Substitutions in a minibinder against an arachnid adenylate kinase isoenzyme 6 homolog

The target is the adenylate kinase isoenzyme 6 homolog from Arachnida, or possibly one domain of it.

Target sequence: MARRGLPNILITGTPGTGKSTLASVVARRSGLDWLNVGQVAKKNDLFDGYDKKYDCAVLDEEELVDELDDKLSQPSGGNLGDYHGCDFFPKRWFDVVFVLRTDNASLYDRLRARGYTGKKLEENVQCEIFQTILDEARESNGNAKVS

Starting minibinder: MSARRRVDIDVELGPNGGSLEIYVDDRLVARARVYRGRDPRVVEADLSGDAESREAIAALIERVARR

Here is the predicted structure of the unmutated complex.
Amino acid sequence: MARRGLPNILITGTPGTGKSTLASVVARRSGLDWLNVGQVAKKNDLFDGYDKKYDCAVLDEEELVDELDDKLSQPSGGNLGDYHGCDFFPKRWFDVVFVLRTDNASLYDRLRARGYTGKKLEENVQCEIFQTILDEARESNGNAKVS
Amino acid sequence: MSARRRVDIDVELGPNGGSLEIYVDDRLVARARVYRGRDPRVVEADLSGDAESREAIAALIERVARR
């Protein structure tokens, strides 16, 4: 019945919800292998272009998937990933996806403390208000096959 | 025997999934919601602000990691 020896688990959510803090604690206690997806993307320079409107590098999603596929497809499993997105990940990678939520005031304060300002700050708070990451996780990981 | 904090997890099933409320000594410290879907399973976890909430959700994730 089990797909893997140990499950692959994803922790996702809007930036500022505490994903990496939670992931580091869980990995240390459980022995799951912490996979900080943002750091993988940065370390391997998996970006293609720059978005001037949001002042950020544009992730090359196909390259990121190619970079991680061998590790997340291993039958041993036991990976604990964290990333603020999930809709482009192959469904077969993870057994359970945790979407972290937090209240708007806490999110705002944490993002300000990280240096988010202007449009980027407003968009991320609105993302959480409208449950965007939760909706994406439910659609990408639990939707019926269409098209 | 030393006293131990009591941790209770209340589970409520509904048409679109289930919910969990995690209590320590009758005090609600965390909520999670399990959504019905195929594979993988999606769990929404509310980290509303303190270390106790984070610990409760960490314990939930660790339980999921142990099959």

Every structure and outcome here comes from prediction, and none has been measured in a laboratory.

The first design, with R41L in the binder's fourth strand, is a better predicted binder than the start. Arginine pairs only its backbone with target D95 and V97. Leucine keeps those hydrogen bonds and also packs against target V96, while binder P40 loses contact with target F94. A nonpolar side chain probably suits the neighboring valine better than a charged one. This design becomes the current lead.

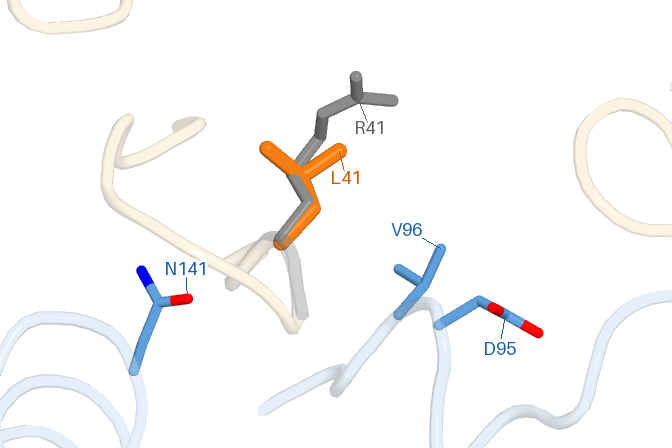
R41L with target D95, V96 and N141, showing the old side chain in gray, the new one in orange and target residues in blue. Each close-up shows one of several predicted models, with close polar atoms joined by dashes; the text counts only contacts that most of the models share.

E52A, in the binder's helix, leaves predicted binding about the same. Neither glutamate nor alanine makes lasting contact with the target, so removing the charge seems to matter little. The current lead stands.

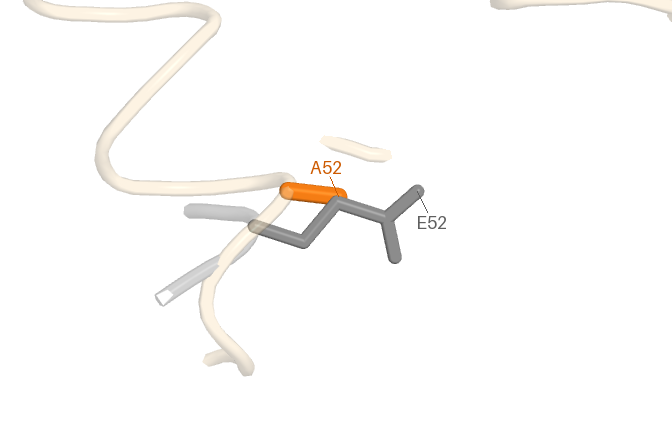
E52A, with no target residue near enough to draw.

R38P brings neither a predicted gain nor a loss. Arginine in this binder loop has no stable partner, whereas proline rests against target G142. That contact evidently adds little, and the substitution is set aside.

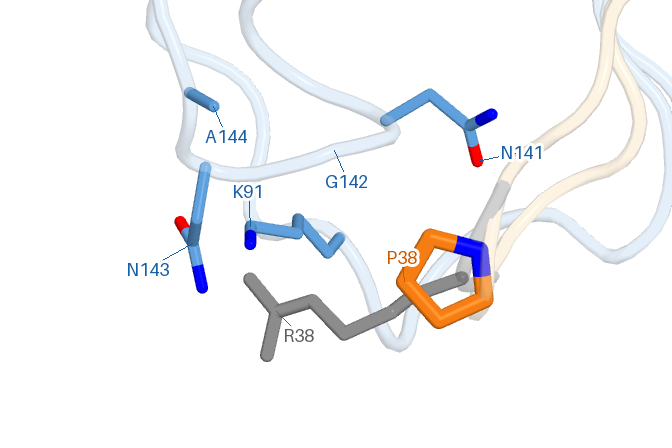
R38P with target K91, N141, G142, N143 and A144.

With R36Y, the prediction is again essentially unchanged. This position in the binder's third strand stays clear of the target with either side chain. Binder P40 regains target F94 without apparent benefit, and R36 stays.

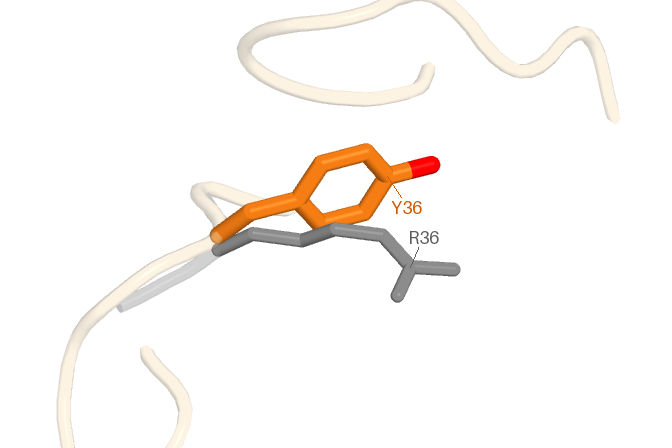
R36Y, with no target residue within drawing range.

A45F gives a poorer predicted binder. Like alanine, phenylalanine forms backbone hydrogen bonds with target V99 and R101, and its ring adds packing against target F98 and L100. However, the binder's helix loses the contacts of L60 with target F98 and of V64 with target V96. The ring may be taking space the helix needs, so the current lead keeps alanine.

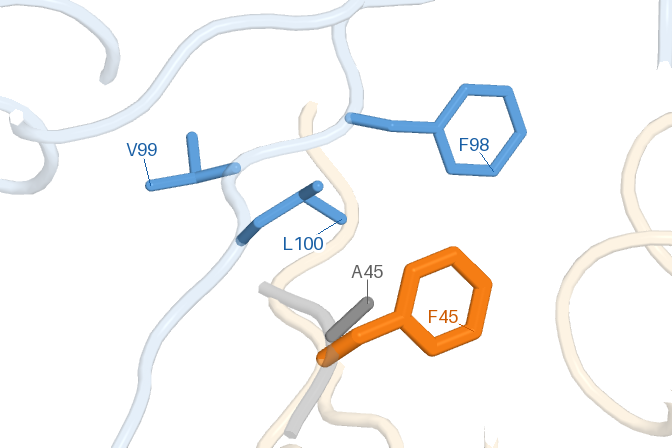
A45F with target F98, V99 and L100.

R38Q+D39P+P40I+A45D produces a large predicted loss and is discarded. In the current lead, binder D39 forms a salt bridge with target R3, P40 lies against target D95 and V97, and A45 pairs with the target's strand. The variant has no reliable placement, so its contacts cannot be compared. A charge at position 45, near nonpolar target residues, is one plausible cause, but no substitution can be singled out.

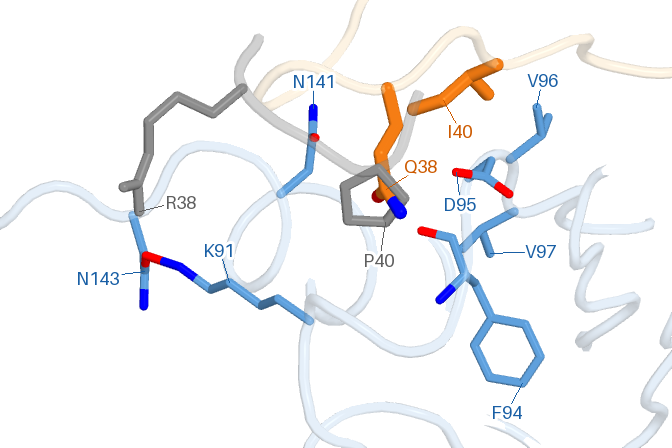
P40I and R38Q, overlaid on the earlier design's pose, with target K91, F94, D95, V96, V97, N141 and N143.

P40F+A45S+S48P+A65V is a poorer predicted binder than the current lead. Binder F40 extends proline's contacts to target K91 and N141, S45 keeps the strand pairing and touches target F98, and V65 adds target P7 to alanine's contact with target L32. P48 gives up serine's faint contacts, and nearby binder residues 36 and 38 gain backbone hydrogen bonds to the target. Meanwhile, the salt bridge to target R3 disappears, binder L60 leaves target F98, and binder I61 leaves target I9. A less well seated helix may outweigh the additions, and the set is dropped.

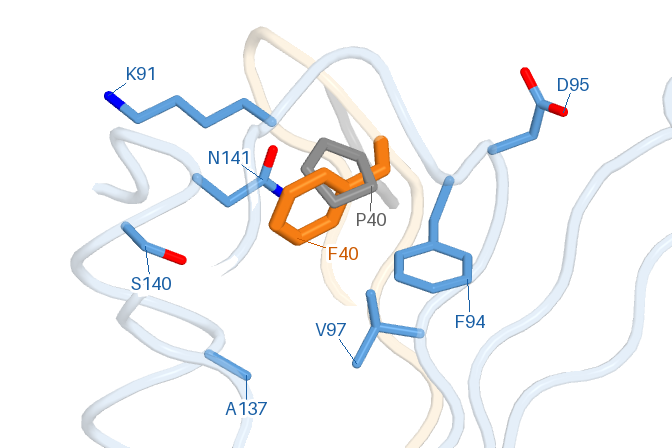
P40F with target K91, F94, D95, V97, A137, S140 and N141.

E44D causes a large predicted loss. Binder E44 forms a salt bridge with target R101 and packs against both that residue and target L134. Aspartate, one methylene shorter, keeps the bridge but no longer reaches L134, and binder R38 now sits near the like charge of target R138. Length therefore seems to matter here even when charge is preserved, and glutamate stays.

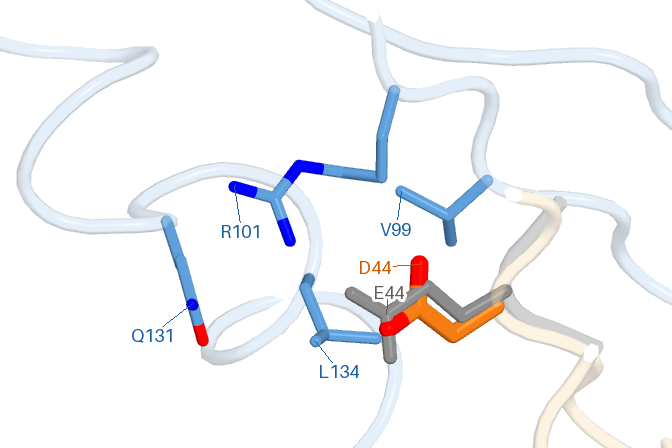
E44D with target V99, R101, Q131 and L134.

For E62W, the result is a predicted loss. The glutamate on the binder's helix packs against target R29 and forms a salt bridge with it, while tryptophan lies against target P7, S30 and L32 instead. The helix gains contacts with target L22, V25 and R28, but binder L60 loses target F98, I61 loses target I11, and L47 loses its backbone bond to target R101. The bulky ring probably shifts the helix as well as removing a charge pair. It is not kept.

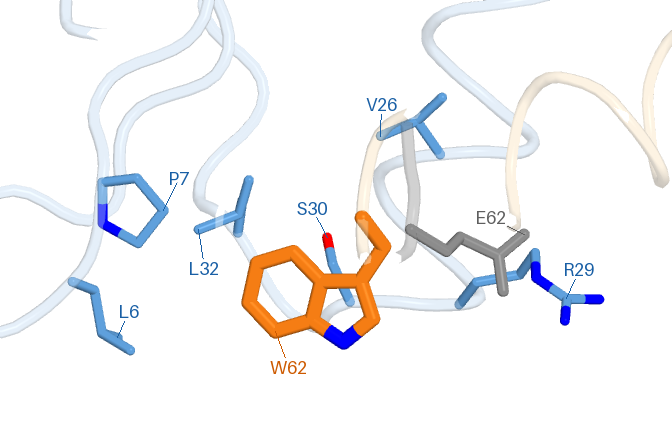
E62W with target L6, P7, V26, R29, S30 and L32.

L41F makes a poorer predicted binder. The backbone bonds to target D95 and V97 survive, but leucine's packing against target V96 does not, and binder R54 comes near the like charge of target R110. Since arginine also misses V96, leucine's advantage appears to depend on shape as well as hydrophobicity. The current lead retains L41.

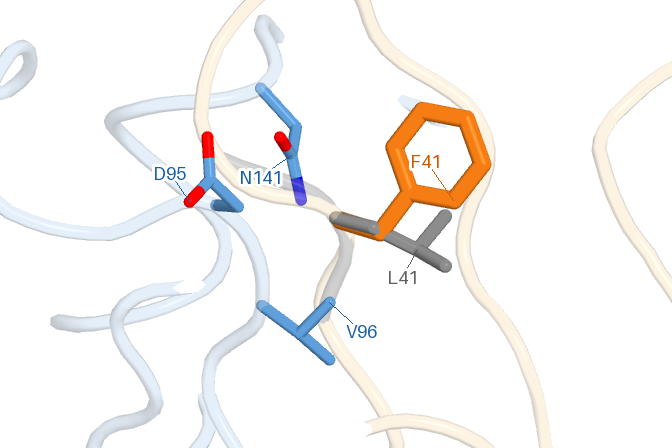
L41F with target D95, V96 and N141.

P40L is level with the current lead in predicted binding. Leucine keeps proline's contacts with target D95 and V97, adds target F94, V96 and N141, and makes a backbone hydrogen bond to N141. Binder D39 loses its salt bridge with target R3, however, and binder R54 approaches target R110. These effects may cancel, and the substitution is not adopted.

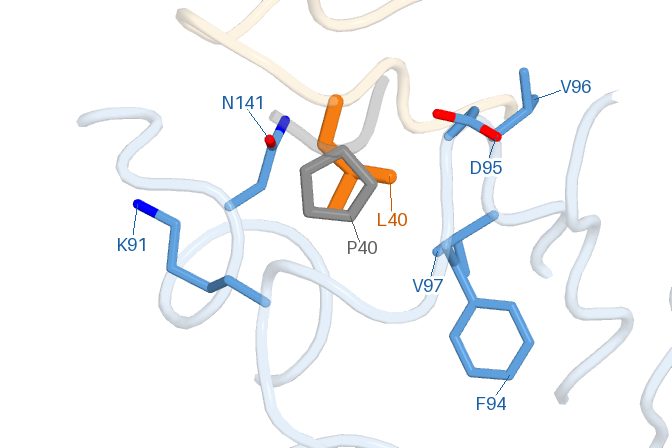
P40L with target K91, F94, D95, V96, V97 and N141.

A45R is a far poorer predicted binder and is rejected. Alanine sits in the paired strand opposite target V99 and R101, but with arginine no dependable complex emerges. Taken with A45F, this suggests a confined site, where a long, charged side chain would be especially hard to accommodate.

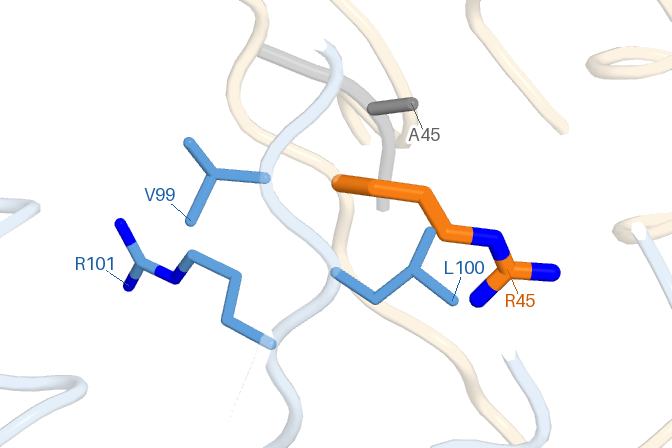
A45R with target V99, L100 and R101.

G37L+R38P+P40A+L47H yields a predicted gain. Binder L37 packs against target R138, N141 and N143, where glycine had no lasting contact, and P38 meets target G142. A40 moves away from target V97 toward N141, while binder D39 trades its salt bridge with target R3 for packing on target K91 and N141 and a backbone bond to N141. H47 keeps leucine's contacts with target L100 and R101, touches target G18, and adds hydrogen bonds involving target T17 and T102. Both ends of the binder's fourth strand thus seem better anchored. R38P was neutral alone, and the gain cannot be assigned to any one substitution. All four enter the current lead.

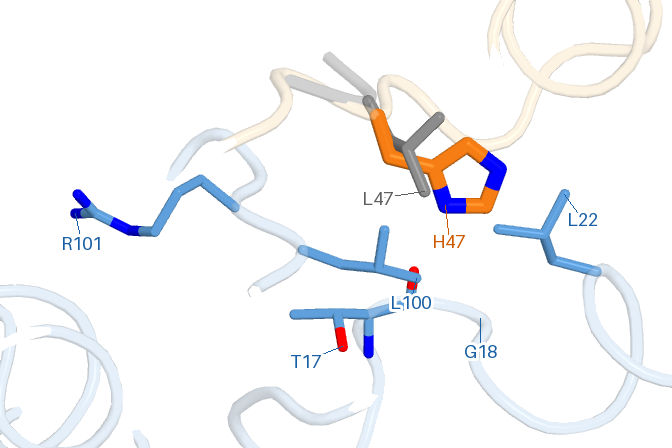
L47H with target T17, G18, L22, L100 and R101.

G18A, in the binder's second strand, gives a better predicted binder. Neither residue has a lasting target contact, so the interface does not explain the result. Alanine is less flexible than glycine and may steady the binder's own fold. It joins the current lead.

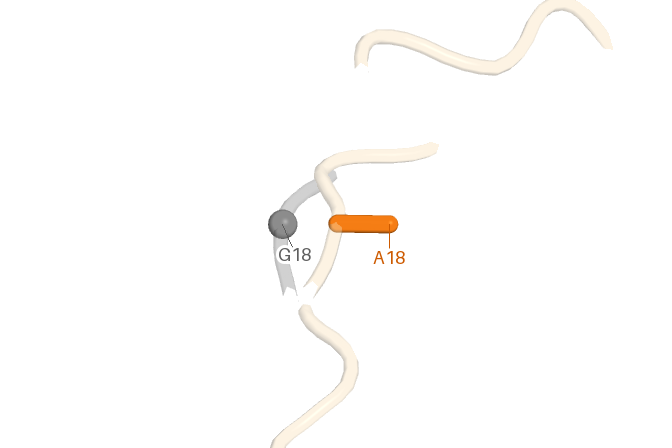
Binder G18A, with no target residue close enough to show.

L60K leads to a large predicted loss. Leucine on the binder's helix packs against target F98, whereas lysine finds no stable partner. Binder E62 picks up target S30, but H47 loses target G18 and R67 loses target L6. A charged side chain is probably ill suited to this nonpolar patch, and L60 remains.

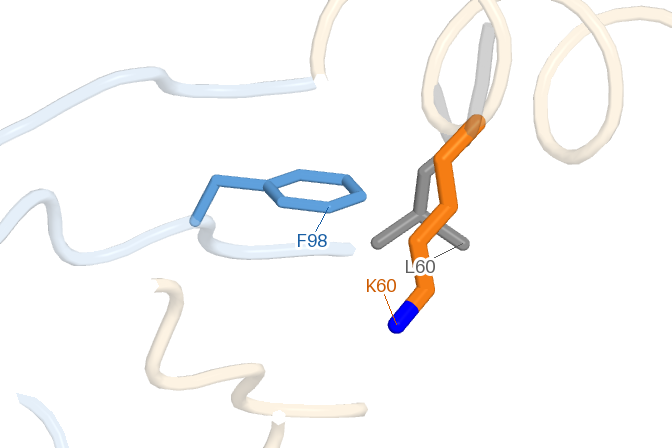
L60K with target F98.

E44Q+A45E+I61L+A65L is a far poorer predicted binder, and is not carried forward. No credible binding arrangement is found. The set neutralizes the partner of target R101, puts a charge at position 45, and reshapes the side chains that meet target I9, I11, L22, V26, F98 and L32. Any of these could contribute.

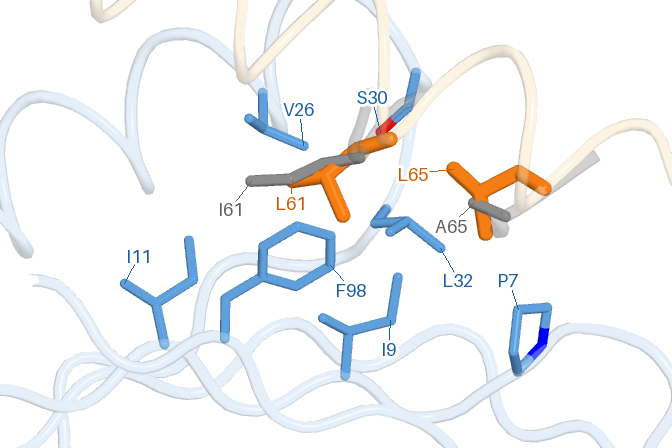
I61L and A65L with target P7, I9, I11, V26, S30, L32 and F98.

L37V+A40G+H47L+I61L results in a large predicted loss. Binder V37 only grazes target R138, and G40 only grazes target D95, both having lost N141. L47 keeps target L100 but none of histidine's hydrogen bonds. L61 retains target V26 and F98 while losing isoleucine's contacts with target I9, I11 and L22. Binder D39 and L41 also lose contacts, and fresh packing on target F98 and V25 does not appear to compensate. Several anchors seem to weaken together, and the current lead is unchanged.

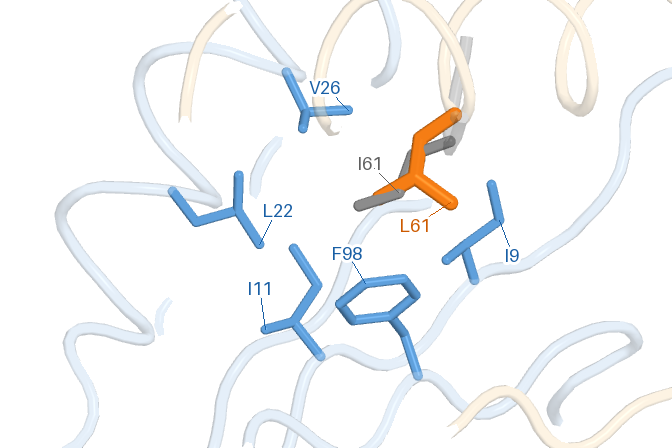
I61L with target I9, I11, L22, V26 and F98.

The best design overall carries G18A+G37L+R38P+P40A+R41L+L47H. It is a far better predicted binder than the start, and its interface is modelled with confidence.

Final minibinder: MSARRRVDIDVELGPNGASLEIYVDDRLVARARVYRLPDALVVEADHSGDAESREAIAALIERVARR

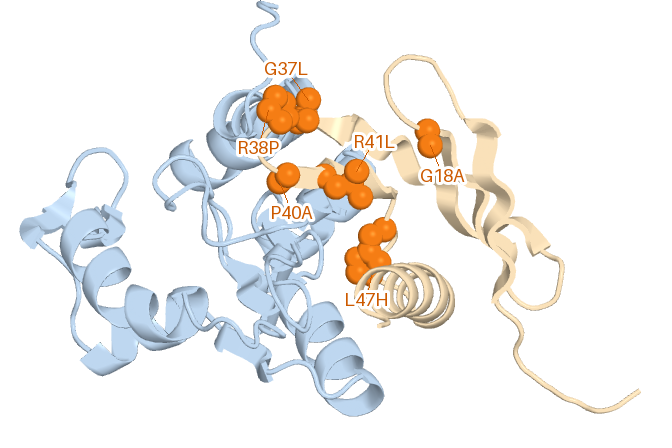
The final complex, with the target in pale blue, the binder in pale orange and side chains that differ from the start as orange spheres.

The predictions favor a binder strand that pairs through positions 41, 43 and 45 with target D95, V97, V99 and R101. Along it, they prefer leucine at 41 against target V96, glutamate at 44 to reach target R101 and L134, and a small alanine at 45. At its ends, they favor L37, P38 and A40 around target N141 together with H47 near target T17, though only as a group.

On the binder's helix, the preferred arrangement has leucine at 60 against target F98 and glutamate at 62 opposite target R29. Isoleucine at 61 fills the nonpolar patch around target I9, I11, L22 and V26, although it was never replaced alone. Away from the interface, alanine is favored over glycine at binder position 18. The predictions argue against bulk or charge at 45, aromatic rings at 41 and 62, a shortened side chain at 44 and lysine at 60, and they do not reward added contacts that come at the cost of the helix's packing.